# Mutating a nanobody against a TetR family regulator

The target is a TetR family transcriptional regulator from Pseudomonadota.

Target sequence: MAKAMTRAAADTADSTQPQGRIRRENVERILKAAERVFAEAGFAGATMADIAERAGLPKANLHYYFGTKDDLYRAVLDNILRMWLAPIASFTPDADPAETLTAYVTAKMEASRTRPHASKVFANEILHGGTQVERFLAEDLKSLVDAKAAVIDGWVAAGRMAPVDARQFLFMIWAVTQHYADFDIQIRKVLGRRTLTRQDFAAMTAEVLRMVLRAAGLPEPHVAEPQTAETPIDSAQPIL

Starting nanobody, numbered sequentially along the chain: EVQLVESGGGLVQAGGSLRLSCVASGILLLGFRLAWYRQPPGNERDWVATIKYGKTEYADSVKGRFTVSRDNAKNTLYLQMNSLEPEDTATYYCWDFLADIWGQGTLVTVSS

All structures and binding effects here are computed, not measured.

1. The first variant mutates the binder with L28P, Y53I and L98I. L28 touches target L85 and makes a backbone hydrogen bond to R82, while Y53 and L98 contact target R74 and R82, respectively. Given these mutations, binding is expected to be about unaltered, so the starting design remains the current lead. In a shifted pose, I53 reaches target L77, L81 and F136, but binder L30 loses the latter two, perhaps offsetting the gain.

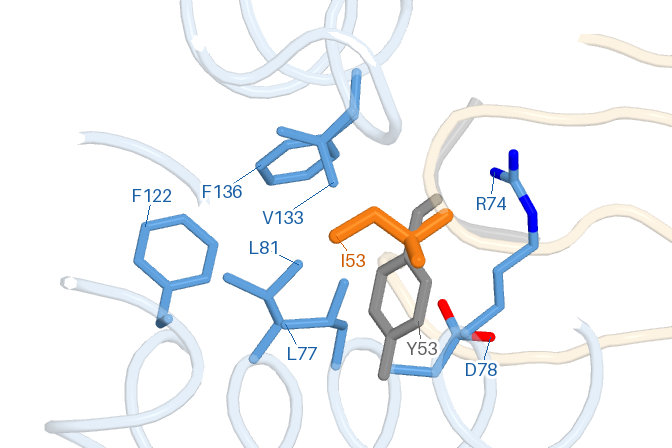
Y53I near target R74, L81 and F136, with the old binder overlaid on the new pose (old side chain gray, new orange, target blue). Dashes in these pictures mark polar contacts in a single prediction; the discussion ignores those that don't recur across predictions.

2. Y53H and D100Q replace the tyrosine on target R74 and an aspartate salt-bridged to target R23 and R24. They leave the nanobody a stronger predicted binder, and it becomes the current lead. H53 stays on R74, while Q100 lies against target R23, R24 and V27. The added packing may compensate for the lost salt bridges.

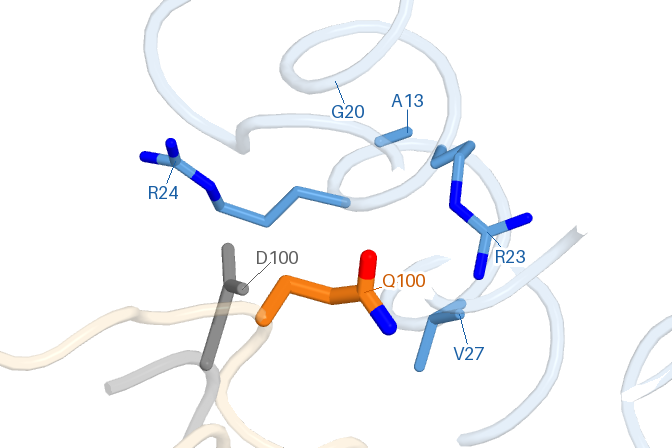
D100Q beside target R23, R24 and V27.

3. Next come L29D, Q100Y and I101F. Q100 rests on target R23, R24 and V27, whereas L29 only grazes target R82 and I101 has no stable partner. The variant shows greatly reduced predicted binding and is dropped. No reliable pose emerges, so crowding by the adjacent new rings is only a guess.

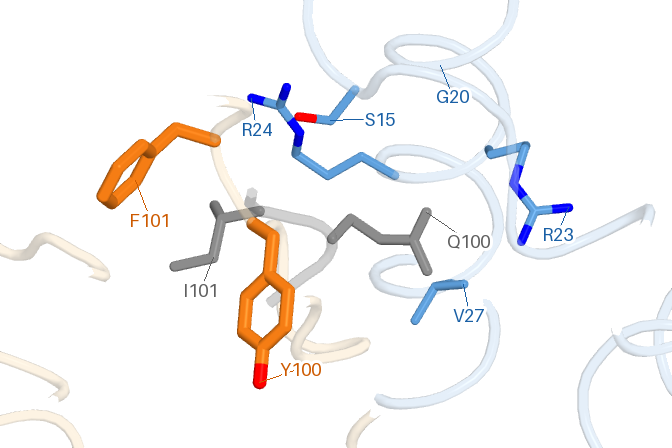
Q100Y and I101F, placed on the earlier pose, near target R23, R24 and V27.

4. L28E, W95R and F97I alter residues touching target R82 and L85, D11, and Y65 and F66, respectively. Set against the current lead, the variant's predicted binding is far inferior. It cannot be placed with confidence. Putting charges at hydrophobic contacts could be costly, as could losing the F97 ring.

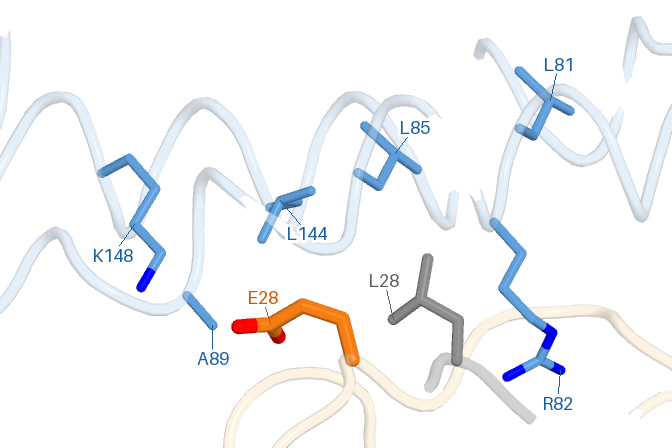
L28E near target R82 and L85.

5. R33H and H53W follow. Binder R33 bonds to target D11 and the Y65 backbone but sits near the target's positive R7, while H53 touches target R74. When the pair is modeled, the complex is stabilized, and both mutations are kept. W53 covers target R74 and D78 and hydrogen-bonds to the Q132 backbone, while H33 makes no lasting contact. Broader packing, relief of charge repulsion, or both may contribute.

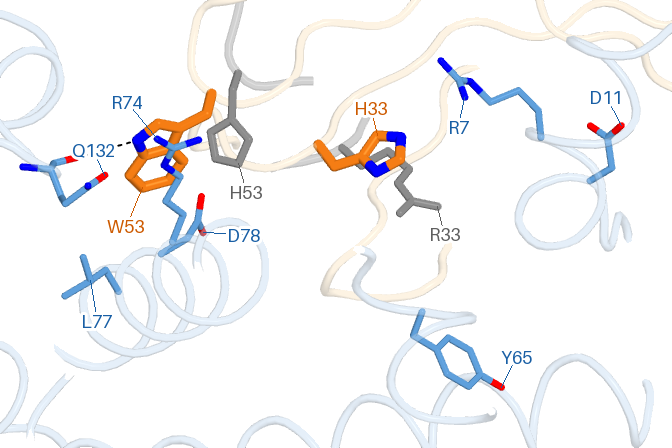
H53W and R33H with target R7, D11, R74, D78 and Q132.

6. L28F and L98V change one leucine on target R82 and L85 and another among target L31, A75, D78, N79 and R82. Their predicted influence on binding is roughly neutral, and the current lead stands. F28 keeps L85 and the shorter V98 keeps A75, D78 and N79. A new salt bridge from binder D46 to target R7 may help balance the losses.

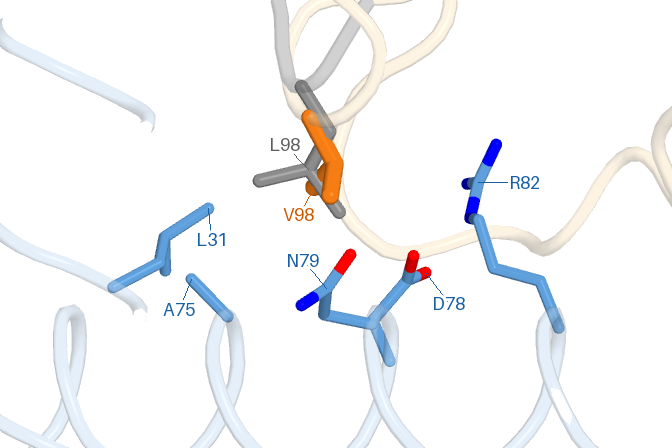
L98V among target L31, A75, D78, N79 and R82.

7. I27E and Y58W affect an isoleucine that brushes target R82 and a tyrosine with no regular partner. Given both, binding is expected to diminish, and neither is kept. The new side chains find no steady contacts, but the pose shifts and binder L28 lets go of target R82 and L85. The cost therefore seems indirect.

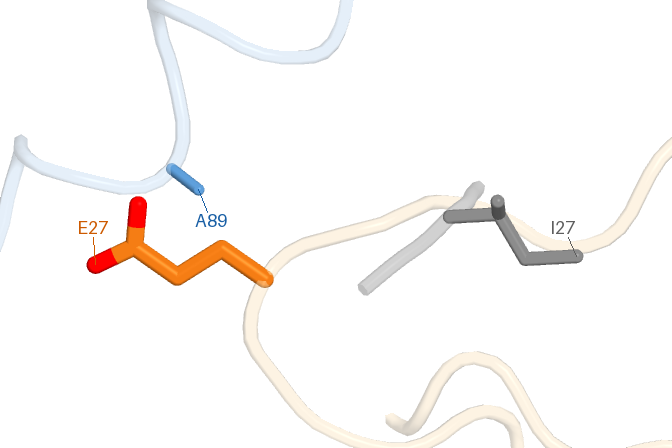
I27E and target A89, with the old binder overlaid on the new pose.

8. L28Q and K52N replace the leucine on target R82 and L85 and a lysine salt-bridged to target D71. They leave the nanobody about as good a predicted binder, so the current lead stays. Both positions largely disengage. Gains elsewhere, including binder W53 against target V133, may make up the difference.

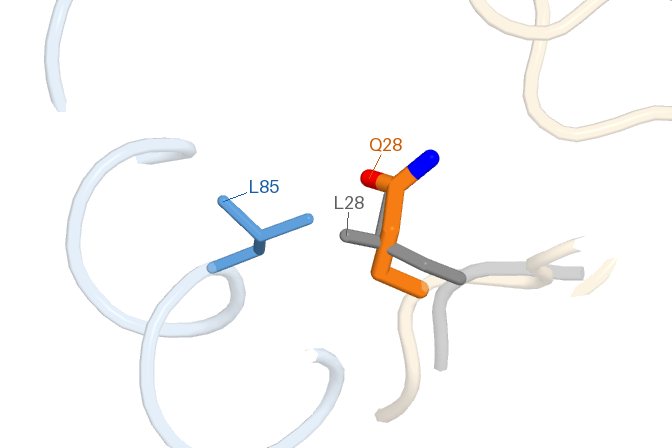
L28Q beside target L85.

9. This variant combines L28Y, G31Y and W53E. L28 contacts target R82 and L85, the G31 backbone bonds to target D78, and W53 meets target R74, D78 and Q132. It shows reduced predicted binding and is set aside. Both tyrosines pack widely and E53 pairs with R74, but in the shifted pose Y31 occupies target R74 and A75 while binder F32 loses them. New contacts may simply displace better ones.

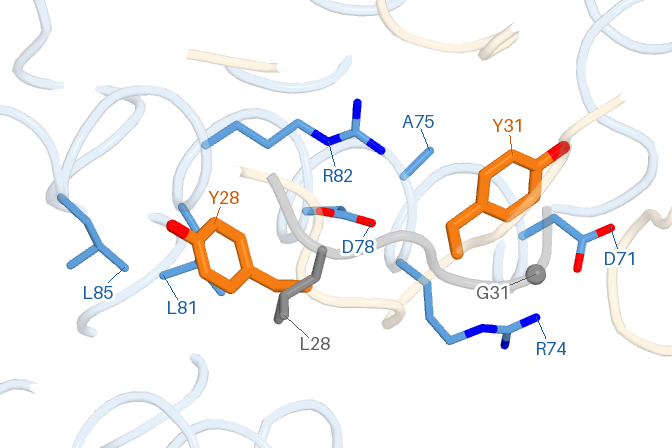
L28Y and G31Y near target R74, D78, R82 and L85, with the old binder overlaid on the new pose.

10. L30F, F32I and Y58H come together. L30 lies against target D78, L81, R82 and F136, F32 spans target F66, D71, R74, A75 and D78, and Y58 has no steady partner. Compared with the current lead, computed binding is inferior. F30 meets target L85, F136 and D140 and H58 stays unengaged, but I32 retains only D78. Losing the broad ring at 32 is a plausible cause, though it is not tested alone.

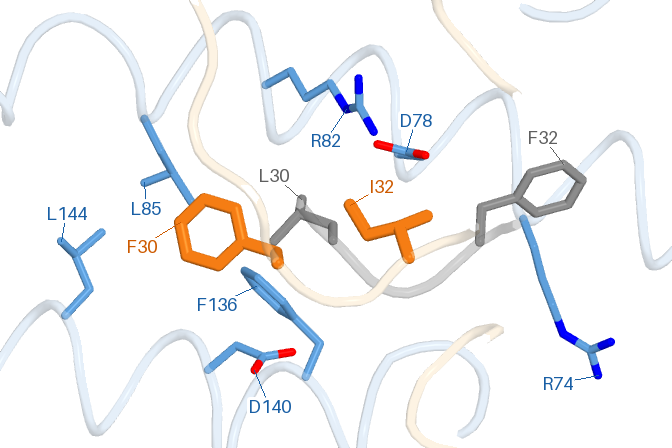
L30F and F32I near target D78, L85, F136 and D140.

11. F32N, W53H and Y58Q replace that same phenylalanine, the tryptophan on target R74 and D78, and the unengaged tyrosine. When they are modeled, the complex is strongly destabilized, and none is kept. H53 still contacts R74 and D78, but the pose shifts, N32 turns to target R82, and binder L30 loses much of its packing. This again suggests that F32 helps seat the CDR1 loop.

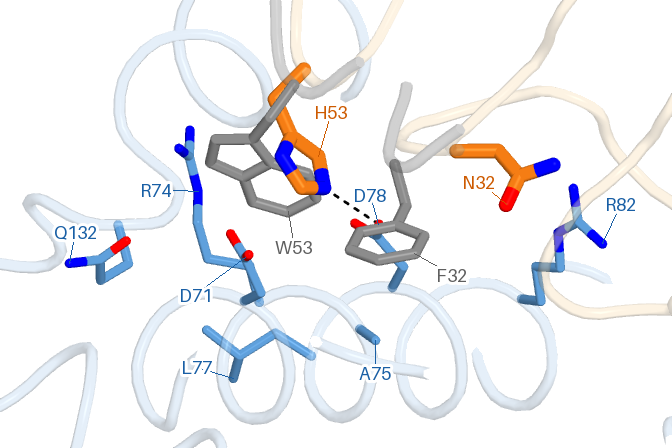
F32N and W53H near target R74, D78 and R82.

12. L28T, G54L and E57L change the leucine on target R82 and L85, a glycine skimming target R135, and a glutamate without stable contacts. Together they are predicted to disfavor binding, so the current lead holds. L54 engages R135 and L57 stays free, while T28 keeps the backbone bond but loses L85. Since the L28Q variant tolerates a similar loss, the contacts do not clearly explain this result.

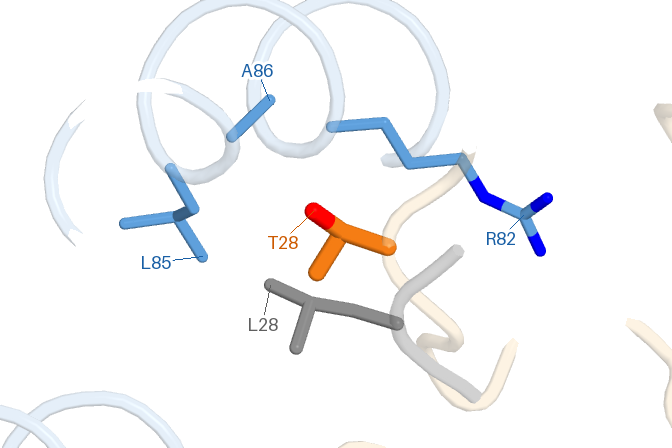
L28T beside target R82, L85 and A86.

13. W53D, A99T and Q100D follow. W53 contacts target R74, D78 and Q132, A99 grazes target R24 and R82, and Q100 touches target R23, R24 and V27. Given these mutations, binding is expected to improve, and all are carried forward. D53 forms a salt bridge with R74 despite the nearby target D71, D100 pairs with R23 and R24 again, and T99 remains peripheral. Binder F32 also gains target L81 and V133. Charge matching may help, but earlier variants improve while removing D100 and worsen with an acid at 53, so context probably matters.

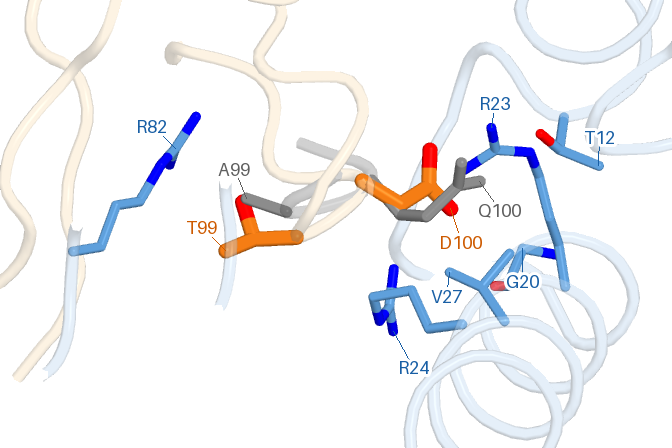
Q100D and A99T near target R23, R24 and R82.

14. L28H, L30R and L98T replace leucines surrounding target R82, which also touch target L85, F136 and L31, respectively. They leave the nanobody a far weaker predicted binder and are discarded. There is no trustworthy pose to inspect. Plausibly, the polar replacements remove too much hydrophobic surface, and R30 may repel target R82.

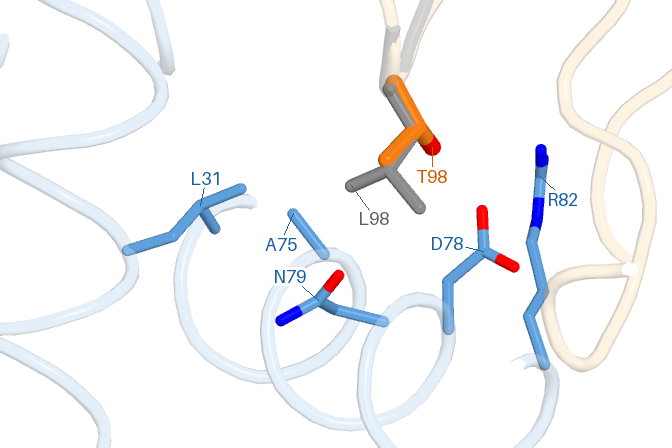
L98T, placed on the earlier pose, near target L31, D78, N79 and R82.

15. I27F, L30F and G54F each introduce phenylalanine. I27 touches target R82, L30 sits among target L81, R82, F136 and D140, and G54 just reaches target R135 and E139. The variant shows improved predicted binding and becomes the current lead. F30 adds target L85 and F54 lies across R135, F136 and D140, while F27 hardly engages. Fuller packing around F136 is a likely reason. L30F also appears in variant 10, but here F32 is intact.

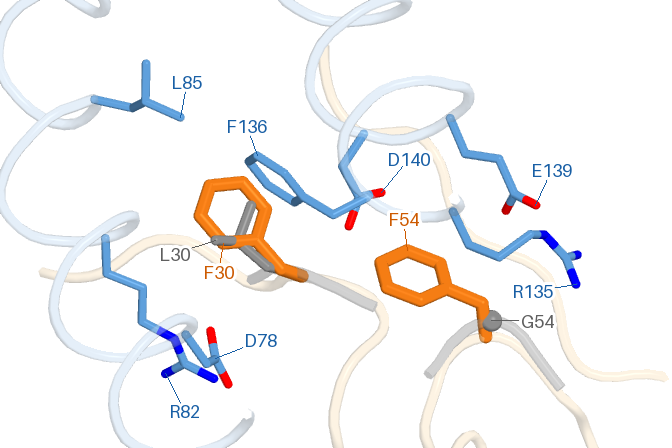
L30F and G54F near target L85, R135, F136 and D140.

16. F30Y and D96S alter the ring lying among target L81, R82, L85, F136 and D140 and the aspartate salt-bridged to R82. Set against the current lead, predicted binding is far inferior, and neither is kept. No dependable pose results. Burying a hydroxyl and removing a charge partner are both possible causes.

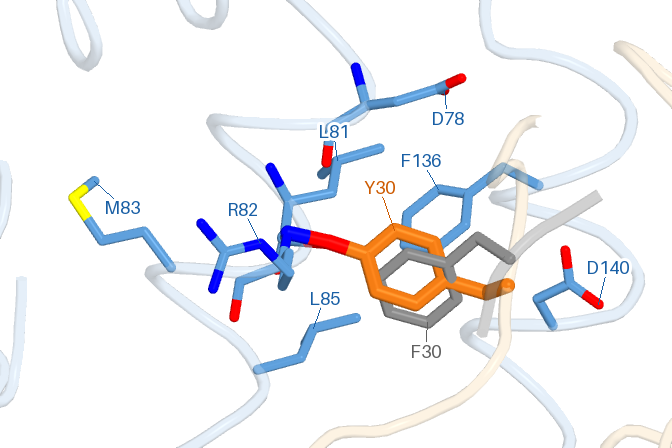
F30Y among target L81, R82, L85, F136 and D140.

The best design is variant 15, which is predicted to bind far better than the start, with a confidently modeled interface. It carries I27F, L30F, R33H, Y53D, G54F and A99T, and position 100 has returned to aspartate.

Final sequence: EVQLVESGGGLVQAGGSLRLSCVASGFLLFGFHLAWYRQPPGNERDWVATIKDFKTEYADSVKGRFTVSRDNAKNTLYLQMNSLEPEDTATYYCWDFLTDIWGQGTLVTVSS

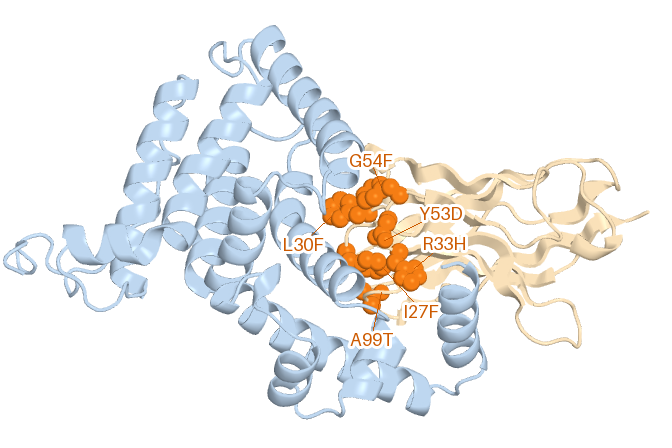
The final complex, with the target pale blue, the binder pale orange and side chains that differ from the start as orange spheres.

Against this target, the predictions favor hydrophobic binder residues over the surface formed by target L81, R82, L85 and F136. Binder L28, F30 and F32 supply much of that packing, with F54 extending it to target R135. In CDR3, F97 covers target F66 and L98 lies against target D78, N79 and R82. Position 28 tolerates several side chains, and 98 accepts isoleucine or valine in the combinations tried.

Around this core, the favored design pairs acids with target arginines: D96 with R82, D53 with R74 and D100 with R23. Positions 53 and 100 are adaptable, since neutral residues also appear there in improved variants. The predictions argue against losing the ring at 32, making the hydrophobic cluster polar or charged, or combining a hydroxyl at 30 with loss of the acid at 96. Every variant carries several mutations, so each single-position preference remains an inference.